The target is a Roadblock/LAMTOR2 domain-containing protein from a Nitrososphaerota archaeon, and the chain used here may represent a single domain of it.

Target sequence: MLFVNVVPENKDEFEILCDKVFKIDDKIRSCRVINNKGKLEAGGMREGLKALEDSKKDEMLFMELSLRVRMRHEFDEEFGAVEFSLSYRGKIIVVSFPMKDERVLLVTTERQVDLGKVPFEILKLLK

The site combines helical residues (D12, E15, I16, D19, K20, F22, K23, S55 and D58) with loop residues (V6 and the stretch from L40 to G48). The binder is a 112-residue nanobody, numbered sequentially along its chain rather than by an antibody convention.

Starting binder sequence: EVQLVESGGGLVQAGGSLRLSCVASGITIRFRRMAWYRQPPGNERDWVATIAAVSIKYADSVKGRFTVSRDNAKNTLYLQMNSLEPEDTATYYCWDNLLQIWGQGTLVTVSS

This is the structural model for those sequences.
């Protein structure tokens, strides 16, 4: 039986993307690329934060976001494609950006981030 | 299995220099967001420096004295420490952001 080589996906571009996102604003807490199975492929928390996020809650968040991206295609003909979704929460802001191959760019920020600027700067990096 | 193994710590006189190494296995460190932290005796772990795909950042206390770099061919992260002071005495740790894993640490002692 011949050995089948499993070639890892090239994640260099996703790490570059996440680093560019971090440079947009110091209020960005995290930047992550998540695949269609809810798995983290690149990025993480900003340095210096005590970032022991509960791994079970991260899995739940990533799965929820993956499902949301799939479900939001139903109105693409009527409203156009979703470019980003934003949750304004009591402690942080969560912004998700659909990517190719059902990937999601997940960004969290402090509440005081410039909402008129930062999500659109991130969109420019995704084009 | 992914491992980070630090080395290069030791005893050095104030004003001296050391270079720490962090050899990674099980991952390719190219473009990854990685960092050095340090834990002074009896204190919490403090951030020292981060190297990412296109950016490098330092804590204020080490700017101009420390330099983080990596050698992709050797899959090794470095911390060059110059003009060492007794307050730089700590165990130094290498950290990978994506996997959130630590090395075992290497002790640096700076004597006056």
């Amino acid at each position: 039986m011949l050995f089948v080589n499993v070639v890892p996906e090239n994640k260099d571009e996703f790490e570059i993307l996440c680093d560019k996102v971090f440079k947009i604003d110091d209020k960005i807490r995290s930047c992550r690329v998540i695949n269609n199975k809810g798995k983290l492929e690149a990025g993480g928390m900003r340095e210096g934060l005590k970032a022991l996020e509960d791994s079970k809650k991260d899995e739940m968040l990533f799965m929820e976001l993956s499902l949301r991206v799939r479900m939001r295609h139903e109105f693409d003909e009527e409203f156009g494609a979703v470019e980003f979704s934003l949750s304004y929460r009591g402690k942080i802001i969560v912004v998700s950006f659909p990517m190719k191959d059902e990937r999601v760019l997940l960004v969290t920020t402090e509440r005081q981030v410039d909402l008129g600027k930062v999500p659109f700067e991130i969109l420019k990096l995704l084009k | 299995e992914v491992q980070l193994v630090e080395s290069g710590g030791g005893l050095v006189q104030a004003g001296g220099s050391l270079r720490l190494s962090c050899v990674a296995s099980g991952i390719t460190i190219r473009f990854r967001r990685m960092a050095w932290y340090r834990q002074p005796p009896g204190n919490e772990r403090d951030w020292v420096a981060t190297i990412a795909a296109v950016s490098i950042k330092y804590a204020d206390s080490v700017k101009g004295r420390f330099t983080v770099s990596r050698d992709n061919a050797k899959n090794t992260l470095y911390l060059q420490m110059n003009s060492l002071e007794p307050e730089d005495t700590a165990t130094y740790y290498c950290w990978d952001n994506l996997l959130q894993i630590w090395g075992q640490g290497t002790l640096v002692t700076v004597s006056s």

All structures and effects on binding described here are computed estimates, and none has been measured. Each candidate is made from, and compared with, the baseline, meaning the best design up to that point.

The substitution T50->K in the binder's CDR2 is predicted to weaken binding to the target. T50 rests against target E47, and the lysine keeps that contact while adding a salt bridge to it. Opposite charges usually attract, but E47 already pairs with binder R33 and K57. Another long, positive side chain may crowd this group, or cost more to strip of water than the new pairing repays. The baseline keeps T50.

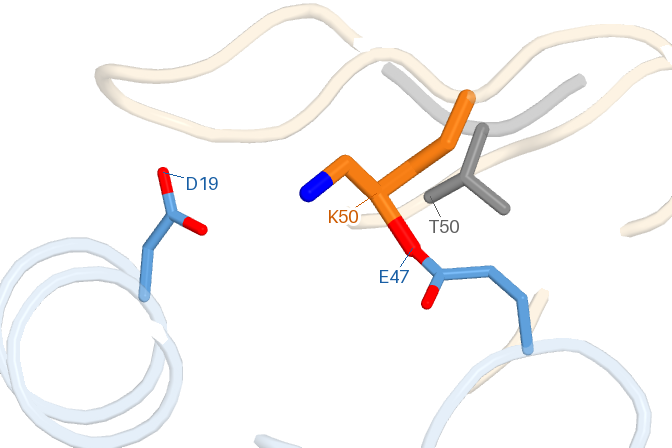
T50->K near target D19 and E47, with the old side chain in gray, the new one in orange and target residues in blue. Each close-up shows one of several predicted models, with close polar atoms joined by dashes; the text goes by what most predictions agree on, which may be fewer bonds.

Per the model, binding after N97->Y in CDR3 moves upward relative to the baseline. The asparagine lies against target G44 and donates a hydrogen bond to the M45 backbone. The tyrosine gives up that bond and lies against both G44 and M45, while binder R33 now bonds to the M45 backbone and binder V54 loses its side-chain contact with target D19. Glycine leaves the main chain exposed, so a flat ring plausibly covers this part of the loop better than a small amide. Y97 is carried forward.

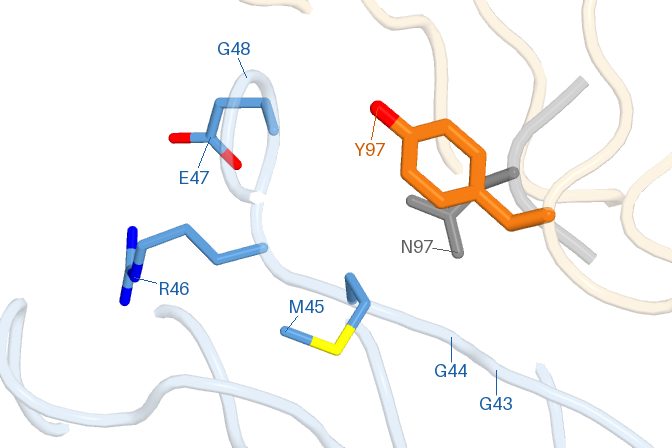
N97->Y beside the target loop from G43 to G48.

For V54->I and S55->T, introduced together in CDR2, predicted binding goes up. Both positions keep their backbone hydrogen bonds to target D19, and the threonine hydroxyl bonds to D19 as the serine did. I54 additionally reaches target K20, and T55 fits against D19 and K23. Each substitution adds one carbon, which may improve the fit along the helix, where lysine side chains offer nonpolar stems, without disturbing the hydrogen bonds. The gain cannot be assigned to either alone, and both enter the baseline.

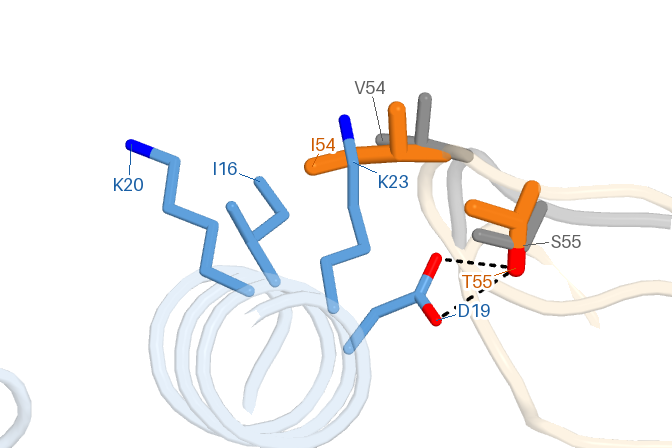
V54->I and S55->T with target I16, D19, K20 and K23.

With T28->D in CDR1, the modelled interaction is essentially undisturbed. T28 only grazes target N10, and the aspartate makes no persistent contact with the target. A charge at this margin probably stays in water, where it neither helps nor hinders. T28 is retained.

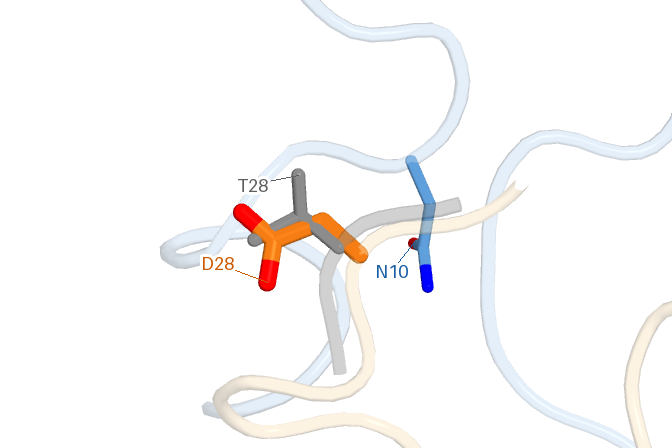
T28->D with target N10.

The substitution I54->Y in CDR2 is expected to leave binding about as it is. The backbone hydrogen bond to target D19 survives, while the side chain trades contact with K20 for contact with I16. Elsewhere, binder A53 settles against D19, T55 loses its close fit to that residue, R33 loses its salt bridge to it, and R32 comes near the like-charged target K11. These shifts appear to cancel, suggesting that position 54 has room for quite different shapes. The baseline keeps I54.

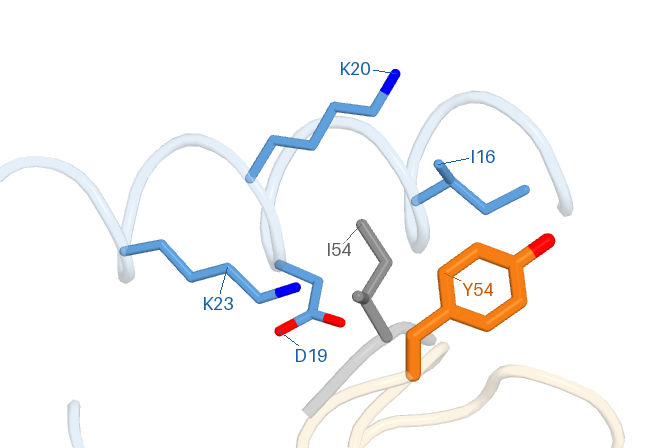
I54->Y with target I16, D19, K20 and K23.

After L98->D in CDR3, computed binding moves sharply downward. The leucine sits against target L40, E41 and A42, whereas the aspartate candidate cannot be placed on the target with confidence, so its contacts are unknown. A likely explanation is that a short, charged side chain removes the nonpolar contact with L40 and A42 and brings negative charge close to E41. L98 stays in the baseline.

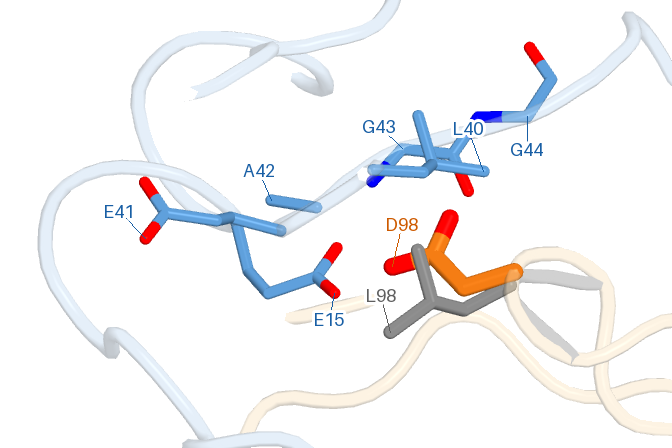
L98->D, with the variant superposed on the earlier design's pose, beside target E15 and L40 to G44.

In the case of F31->Y in CDR1, predicted binding stays put. Either ring lies against target D12 and I16, and the added hydroxyl finds no new partner. The contact seems to rest on the ring that the two residues share, which suits the nonpolar I16. F31 is retained.

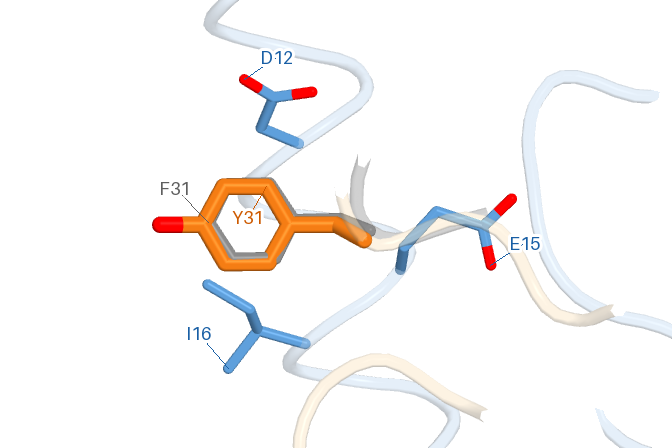
F31->Y with target D12, E15 and I16.

Owing to R32->A in CDR1, the modelled interaction is severely undermined. The arginine makes only glancing contact with target N10 and E15, and the alanine still brushes E15, while binder I54 gains contact with target D19. These small differences do not explain so large a loss. R32 might support the shape of its own loop or provide longer-range attraction to the acidic helix, but neither is demonstrated. The baseline keeps R32.

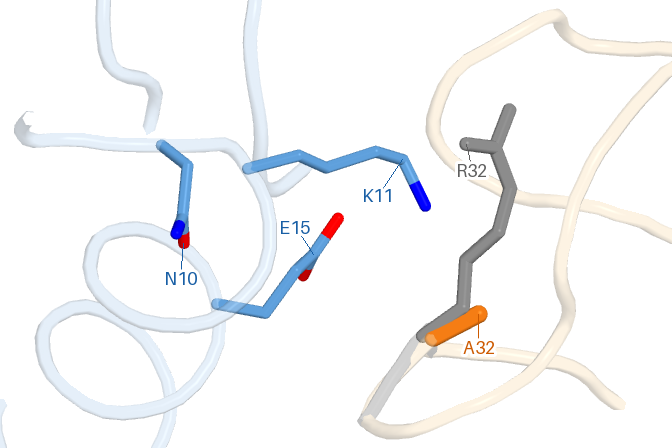
R32->A with target N10, K11 and E15.

Together, G26->V in CDR1 and Y97->W in CDR3 are predicted to weaken binding greatly. In the baseline, G26 has no lasting contact with the target, and Y97 lies against target M45 and E47. The model finds no reliable bound arrangement for the candidate. The larger indole may fit the target loop poorly, or valine may restrict a backbone shape that glycine allows, and the paired change cannot separate these possibilities. Neither substitution is adopted.

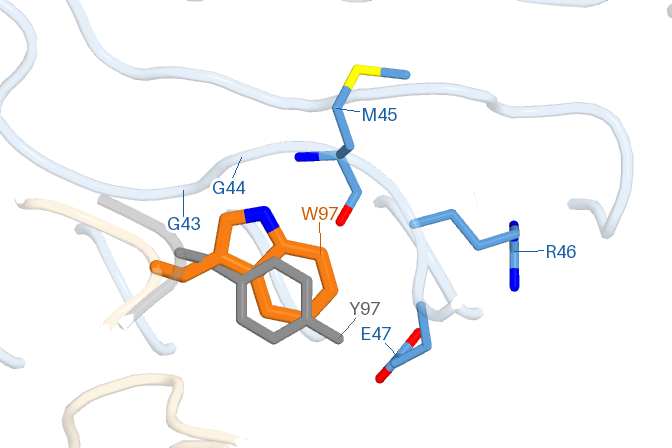
Y97->W beside the target loop from G43 to E47.

According to the model, binding after G26->R with R33->N, both in CDR1, falls far below the baseline. While G26 lies outside the interface, R33 forms salt bridges with target D19 and E47, leans on F22 and hydrogen-bonds to the M45 backbone. The candidate's position on the target is too uncertain for contacts to be read. Asparagine lacks both the reach and the charge of arginine, which makes position 33 the more likely cause, although a contribution from R26 is not excluded. Both substitutions are discarded.

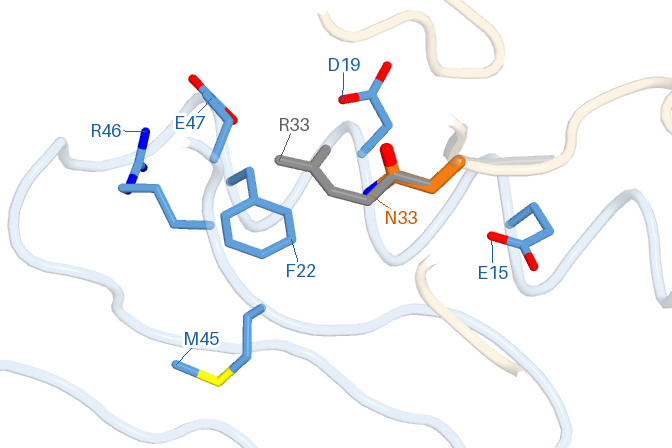
R33->N, with the variant superposed on the earlier design's pose, among target E15, D19, F22, M45, R46 and E47.

For R33->G alone, predicted binding goes down steeply. Glycine has no side chain to replace the contacts with target D19, F22, M45 and E47, and again no dependable complex emerges. This candidate isolates position 33 and supports the inference that the arginine ties the target's helix to its loop, though added backbone flexibility may also play a part. R33 is retained.

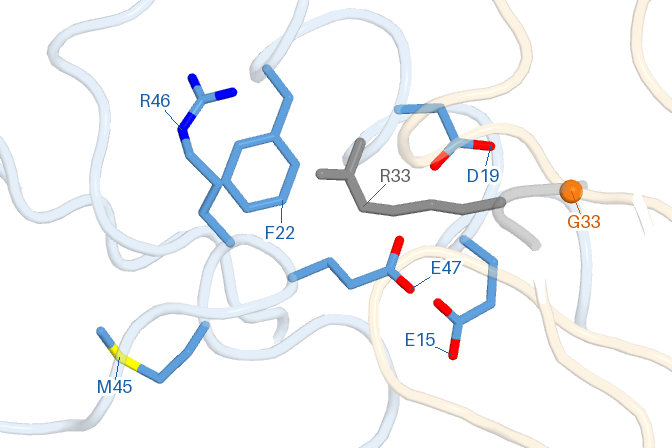
R33->G with target E15, D19, F22, M45, R46 and E47.

With G26->Y in CDR1, the computed interaction is largely undisturbed. Neither residue makes steady contact with the target. Tolerance of a bulky ring here suggests that the losses in the two paired candidates arose mainly at positions 97 and 33, although valine and arginine at position 26 are not tested alone. The baseline keeps G26.

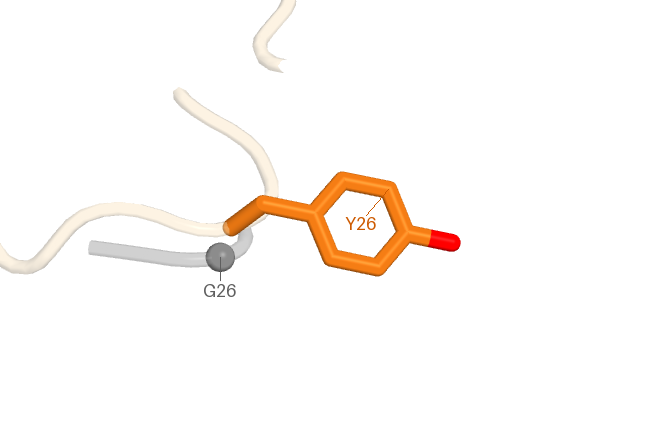
G26->Y, with no target residue close enough to be drawn.

The substitution T28->S in CDR1 leaves predicted binding roughly as it is. A marginal contact with target N10 is exchanged for an equally marginal one with V6. Together with the aspartate result, this suggests that position 28 contributes little to the interface. T28 remains in place.

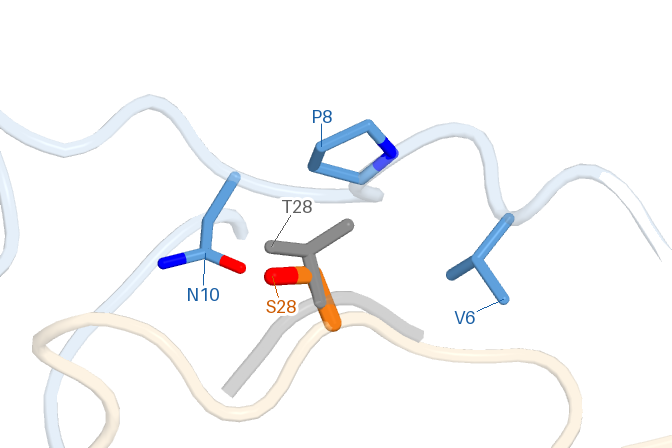
T28->S with target V6, P8 and N10.

Per the model, binding after K57->I in CDR2 with Y97->R in CDR3 moves far downward. In the baseline, K57 rests against target E47 and forms a salt bridge with it, despite lying near the like-charged target R46, and Y97 covers M45 and E47. No trustworthy placement is obtained for the candidate. It removes a charge pair and replaces a ring with a flexible, positive side chain, and either change could account for the loss. Neither is carried forward.

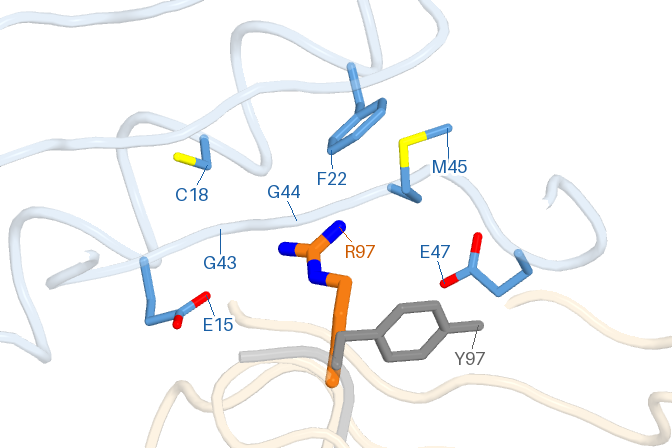
Y97->R with target E15, C18, F22, G43, G44, M45 and E47.

As for L98->I in CDR3, predicted binding goes up. The isoleucine touches the same target residues as the leucine, L40, E41 and A42, and neighboring binder Y97 regains contact with target G44. Binder R33 loses its salt bridge to D19, and binder K57 loses both its salt bridge to E47 and its unfavorable proximity to R46. Branching closer to the backbone may seat CDR3 more snugly on the target loop, and the lost salt bridges appear dispensable in this setting. I98 joins the baseline.

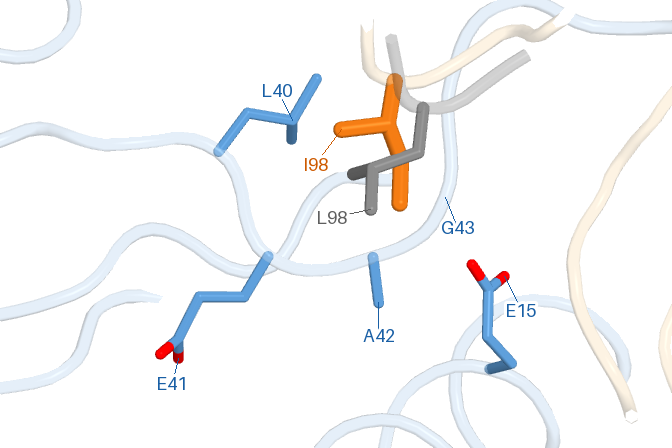
L98->I with target E15 and L40 to G43.

Due to Y97->L in CDR3, the modelled interaction is strongly undermined. The tyrosine's contacts with target G44 and M45 give way to a hydrogen bond between the main chains of L97 and M45. Binder F31 gains contact with target E15, R33 recovers its salt bridge to D19, and framework Y37 bonds to the G48 backbone. However, framework W47 loses contact with G48, A53 loses its backbone hydrogen bond to D19, and T55 no longer fits closely against D19. Leucine apparently cannot reproduce the flat surface of the ring, and the binder seems to shift at the expense of CDR2. Y97 is retained.

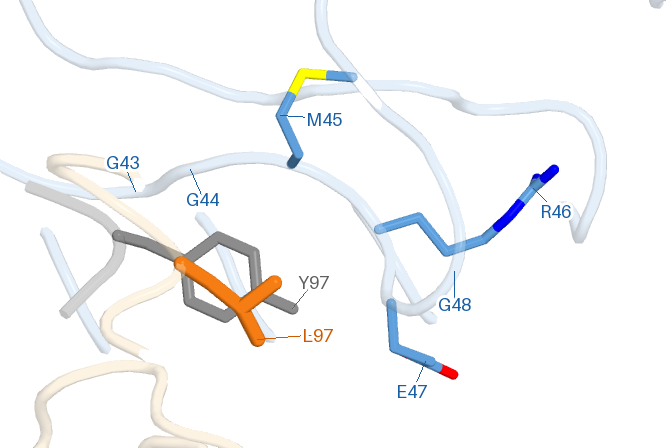
Y97->L beside the target loop from G43 to G48.

The best design overall carries V54->I, S55->T, N97->Y and L98->I. It is predicted to bind far better than the starting nanobody, and its interface is modelled with confidence.

Final binder sequence: EVQLVESGGGLVQAGGSLRLSCVASGITIRFRRMAWYRQPPGNERDWVATIAAITIKYADSVKGRFTVSRDNAKNTLYLQMNSLEPEDTATYYCWDYILQIWGQGTLVTVSS

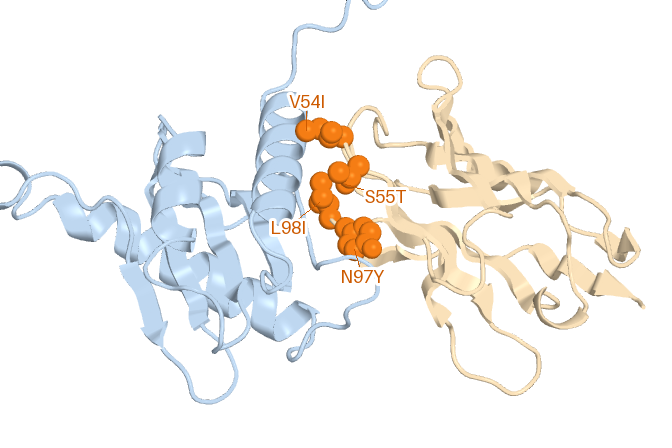
The final complex, with the target in pale blue, the binder in pale orange and side chains that differ from the start as orange spheres.

The predictions favor a binder that holds the target's helix and loop together. On the loop, they favor tyrosine at binder position 97 over target G44 and M45, and a branched nonpolar residue at 98 against L40, E41 and A42, with isoleucine ahead of leucine. Between the two surfaces they favor R33, which in the final design touches target F22 and G43, bonds to the M45 backbone and pairs with E47, while binder W47, T50 and K57 also flank E47. On the helix, they favor backbone hydrogen bonds from binder positions 53 to 55 to target D19, with I54 beside K20 and the hydroxyl-bearing T55 beside D19 and K23. Either phenylalanine or tyrosine serves at 31 against target D12 and I16, next to a salt bridge from binder R30 to D12.

The same predictions argue against aspartate at 98, leucine at 97, lysine at 50 and removal of the arginine side chain at 33 or 32, the last for reasons the contacts leave unexplained. Tryptophan and arginine at 97 are suspect but appear only in paired changes, and positions 26 and 28 offer no gain among the residues tried. Although the site is rich in acidic residues, an extra salt bridge does not by itself improve predicted binding, and the gains come with uncharged side chains that appear to fit the surface more closely.